Editing a minibinder against a PadR domain

The starting design was an 81-residue helical minibinder that sat across helices and neighbouring strands of its target, a transcription regulator PadR N-terminal domain-containing protein.

Target sequence: MPSQTNPDDRVTLLQGTLDLLILKTLVLGACHGQGIARSILRQSEEAFFVDHGSLYLALQRLEDKKWISAKWGVSENNRKARFYSLTAKGRQQLAEKTNEWQRLTRAMGLILNGGPGTEEV

Starting binder: GPSLADIILAKMREEFGEEFDDYRDEARPFIERVLRVAAREGIDLDEFVAGVDVDALHFKLSHDDDDDEELAAFLRVLAAR

The binder's helix 4 formed the centre of the interface, with F59 nestled among target G33, H52, L55, Y56 and L59. Helix 5 lay against target H52, G53 and Y56, while helices 1 and 2 reached target W72, R79 and K80. All structures here came from modelling, and their effects on binding were computed, not measured. Edits always refer to the binder, and target residues are marked as such.

Step 1 was E19D/A56N/E70D, and of the two designs, the start was by far the better predicted binder. E19 had formed a salt bridge with target K80, A56 had rested on target Y56, and E70 had hydrogen-bonded to target H52. The variant could not be placed reliably, so lost reach in the acids and crowding at position 56 were only possible causes.

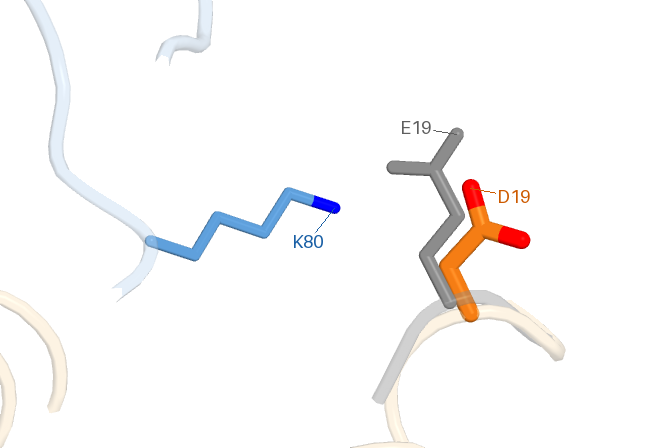
E19D near target K80, overlaid on the earlier pose, with the old side chain gray, the new one orange and the target blue. Each close-up shows one of several predicted models, with close polar atoms joined by dashes; the text goes by what most predictions agree on, which may be fewer bonds.

Step 2, H58Q, was predicted to bind more tightly than the start, and became the current lead. Glutamine kept the contact with target W72 and added a hydrogen bond to the backbone of target K80, while binder S62 lost its own. A flexible amide may have reached that backbone more easily than the ring did.

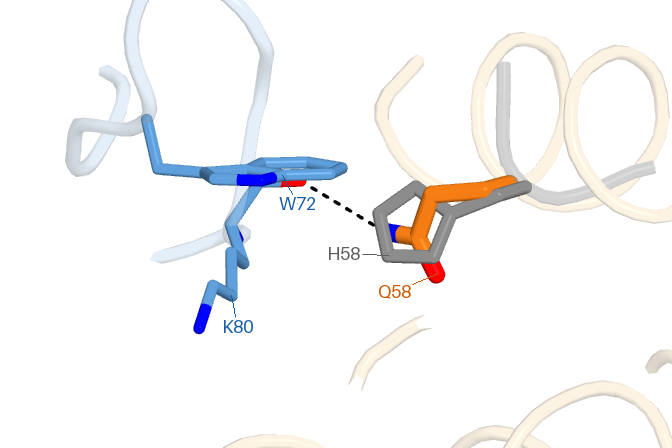
H58Q beside target W72 and K80.

Step 3 brought A56L/V77S, and predicted binding deteriorated sharply, with no dependable pose. A56 had sat against target Y56, and V77 against target G53 and L57. Leucine may have been too bulky, or serine too small and polar.

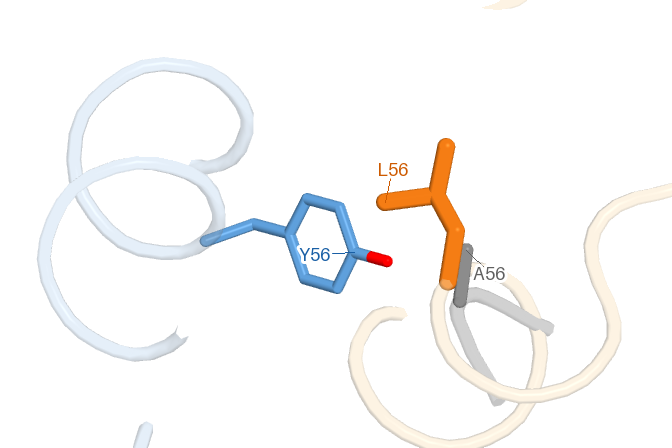
A56L beside target Y56.

With F16Y/D55A/F74A in place for step 4, the binder was expected to fall far short of the current lead. F16 had leaned on target W72 and F74 on target H52 and G53, whereas D55 only grazed target Y56. Removing the F74 ring was a plausible cause, but there was no trustworthy pose to check.

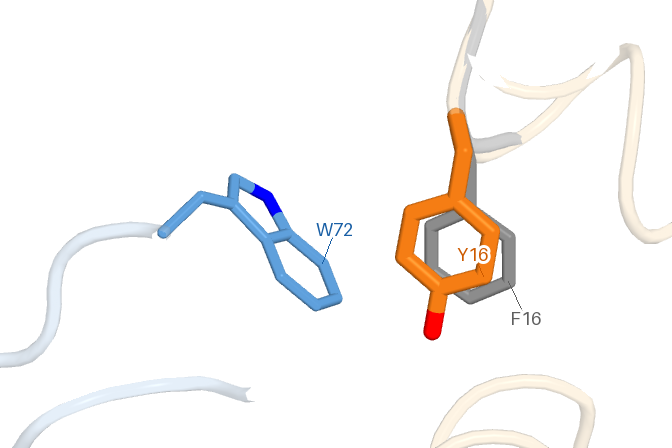
F16Y near target W72, overlaid on the earlier pose.

In step 5, S62A, predicted binding stayed put. Alanine touched target A81 just as serine had, suggesting that the hydroxyl was dispensable. The edit was not kept.

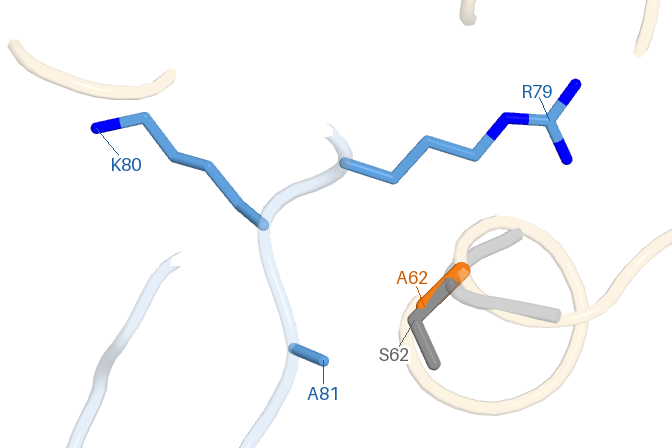
S62A with target R79, K80 and A81.

Step 6 compared D55L/Q58V/F59H with the current lead, and the prediction strongly favored the lead. No convincing pose emerged. D55 had contributed little contact, but valine could not reproduce the Q58 side-chain bond to target K80, and histidine put a polar ring where F59 had met largely hydrophobic surroundings.

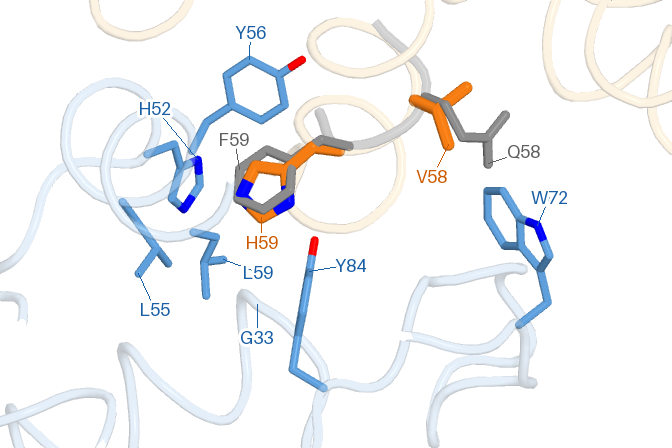
F59H and Q58V overlaid on the earlier pose, with target residues including H52, L55, Y56 and W72.

The step 7 variant, D55V/D64E, was predicted to bind about as tightly as the current lead. Valine gained packing against target Y56 and W72. Glutamate preserved the salt bridge to target R38 but lost the side-chain hydrogen bonds to target Q34 and N77. Gains and losses may have cancelled, and neither edit was retained.

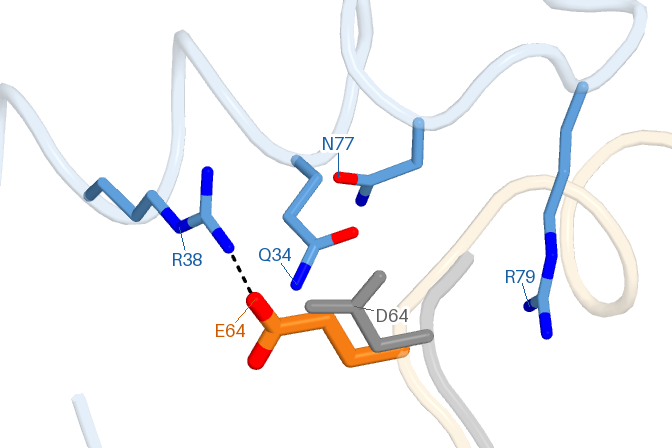
D64E with target Q34, R38, N77 and R79.

Step 8 was H63N, and computed binding held steady. Histidine had touched target G33, Q34 and H52. Asparagine kept the first two and hydrogen-bonded to target H32 and the target Q34 backbone, but binder D64 lost its hold on target Q34. It looked like an even trade, and the current lead stood.

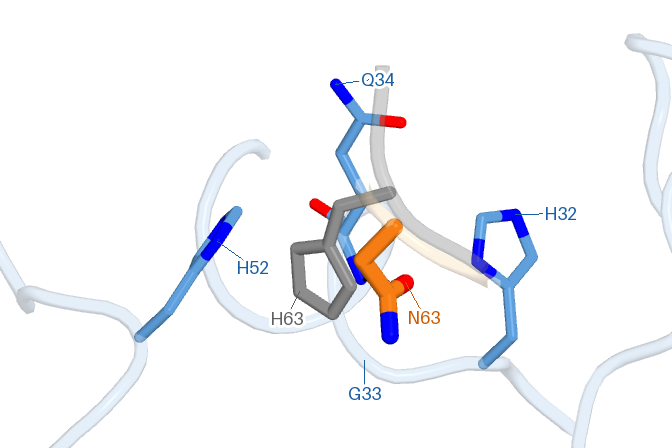
H63N with target H32, G33, Q34 and H52.

With E15R/D66G in step 9, the binder was predicted to outbind the current lead, and both edits joined H58Q. Neither new residue made a lasting target contact, and of the old pair only D66 had brushed target H52. Glycine might have eased the binder's loop, but the contacts did not explain the gain.

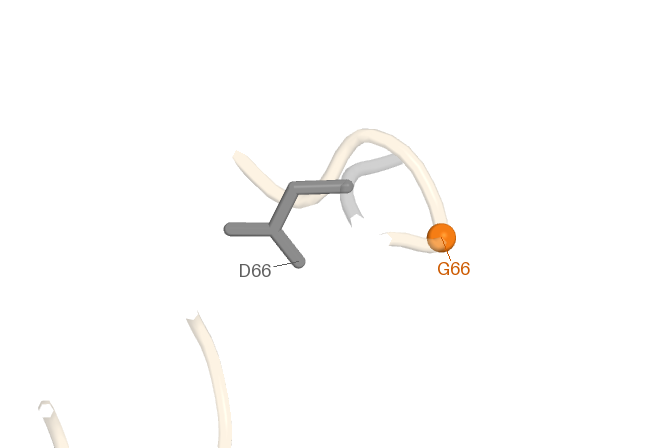
D66G, with the old binder overlaid on the new pose and no target residue near enough to draw.

In step 10, I31V/K60F/H63F, predicted binding went up, and all three edits were carried forward. F60 replaced a hydrogen bond to target H52 with packing against it. F63 covered target G33, Q34 and H52 and made a backbone hydrogen bond to target R79, while position 31 remained outside the interface. Aromatic faces plausibly suited the target's histidine ring and the exposed backbone at its glycine, though no edit was tested alone.

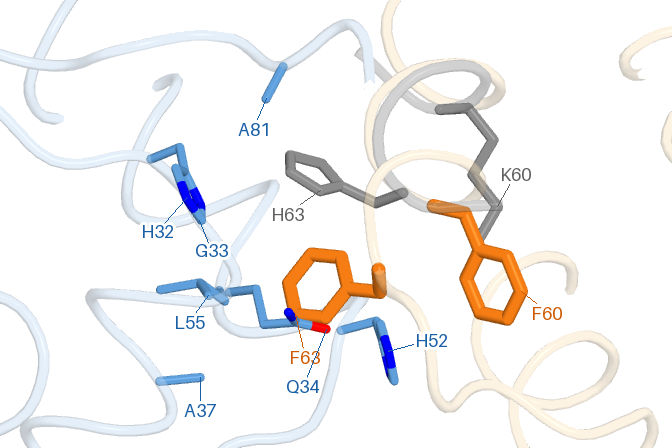
H63F and K60F with target residues including G33, Q34 and H52.

Step 11 tried R15Y/E19N/Q58D, and the current lead was the better predicted binder of the two. Y15 removed a positive charge near target R82, and N19 traded the salt bridge to target K80 for a hydrogen bond and packing. The shorter D58 lost the bond to the target K80 backbone and scarcely reached target W72, a plausible cost given step 2.

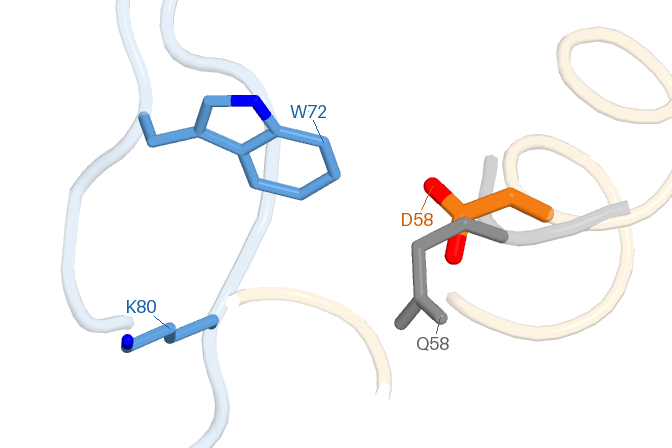
Q58D beside target W72 and K80.

The E19D/D65L variant of step 12 was predicted to bind less tightly than the current lead. D19 still paired with target K80, and L65 gave up only glancing contacts with target Q34 and H52. These small changes explained little, although elsewhere binder F63 lost its backbone bond to target R79.

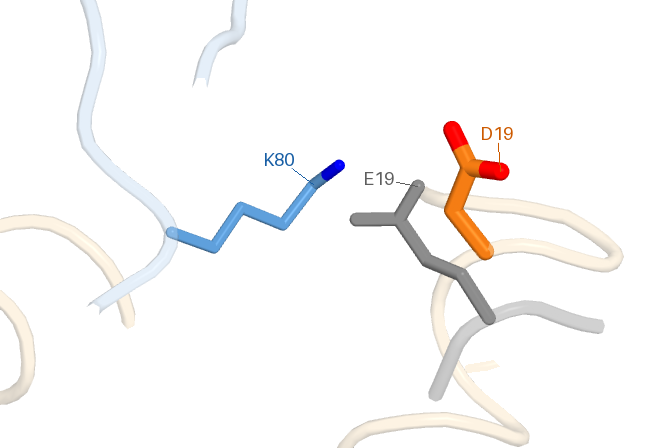
E19D beside target K80.

Step 13 introduced F60A/E70D, and modelled binding deteriorated badly. Both old side chains had pressed against target H52, and neither shorter replacement held any contact. Binder D64 also lost its salt bridge to target R38. Uncovering the histidine may have unsettled the nearby binder loop.

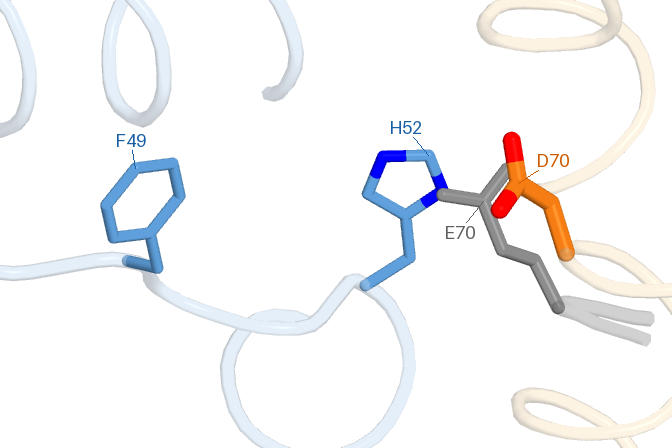
E70D with target F49 and H52.

With F59D/F63W in step 14, the binder was expected to underperform the current lead by a wide margin. F59 had touched target G33, L55, Y56 and L59, but aspartate reached only the tyrosine. W63 added contacts with target A37 and L55, which apparently could not offset a small, charged residue in a hydrophobic site.

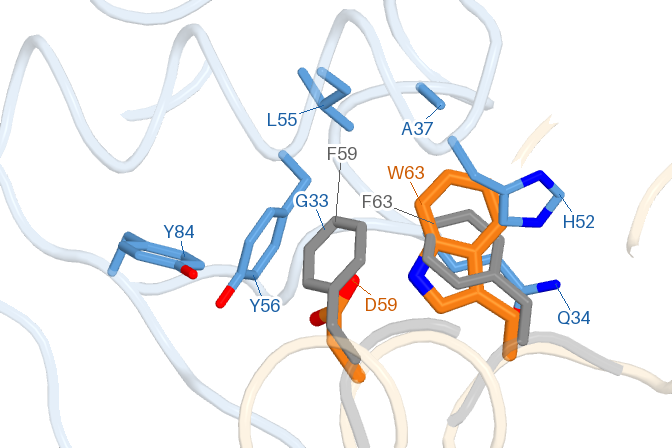
F63W and F59D with target residues including G33, A37, L55 and Y56.

In step 15, S62W/F74Y, predicted binding went down steeply. Tryptophan left target A81 for target R79, and binder L61 and F63 lost their backbone bonds to that arginine. Y74 exchanged contact with target H52 for target L57. Bulk at position 62 may have displaced the loop, though the tyrosine could also have contributed.

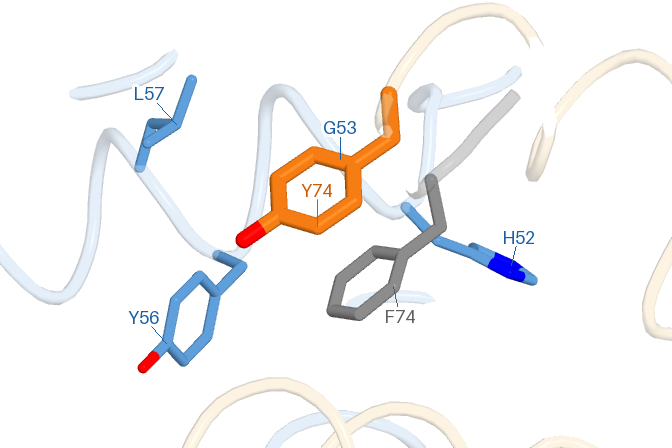
F74Y with target H52, G53, Y56 and L57.

Step 16 set L61E/F63L/E70Y against the current lead, and the lead was much the better predicted binder. Leucine retained the packing partners of F63, but positions 61 and 63 both lost their backbone bonds to target R79, and Y70 came away from target H52. Packing on target W72 and K80 also thinned, suggesting a broader loosening.

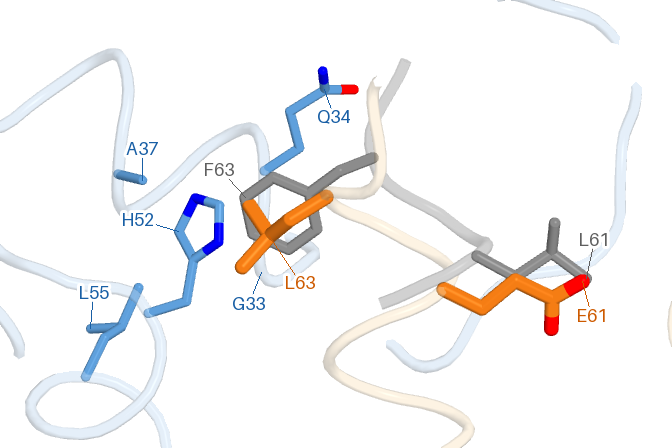
F63L and L61E with target G33, Q34, A37, H52 and L55.

The best design overall was the step 10 lead, carrying E15R/I31V/H58Q/K60F/H63F/D66G. Its interface was modelled with confidence, and it was predicted to bind far better than the start.

Final binder: GPSLADIILAKMRERFGEEFDDYRDEARPFVERVLRVAAREGIDLDEFVAGVDVDALQFFLSFDDGDDEELAAFLRVLAAR

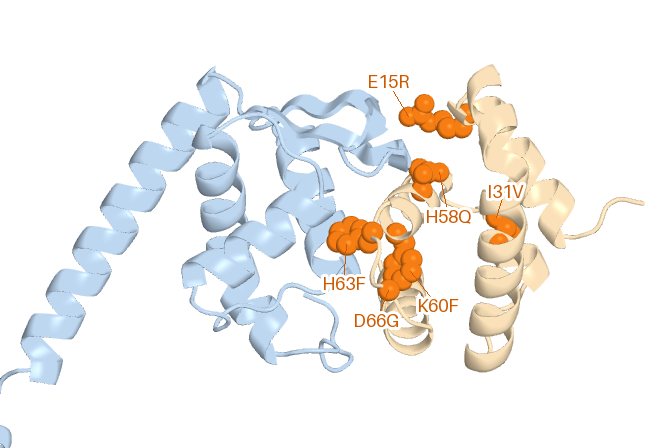
The final complex, with the target pale blue, the binder pale orange and the side chains changed from the start as orange spheres.

For this target, the predictions favored an aromatic core: binder F59 against target L55, Y56 and L59, with binder F60, F63 and F74 gathered around target H52. Beside that core they favored glutamine at binder position 58, spanning target W72 and the target K80 backbone, the only gain traced to a single edit. The best design also kept acids at positions 19 and 64 facing target K80 and R38, a glutamate at 70 reaching target H52, small side chains at 56 and 62, and backbone bonds from 61 and 63 to target R79.

The predictions disfavored variants with polar residues at binder position 59, more bulk at 56 or 62, or shortened side chains at 19, 58, 60, 70 or 74. Those changes all came in combinations, so each warning remains an inference.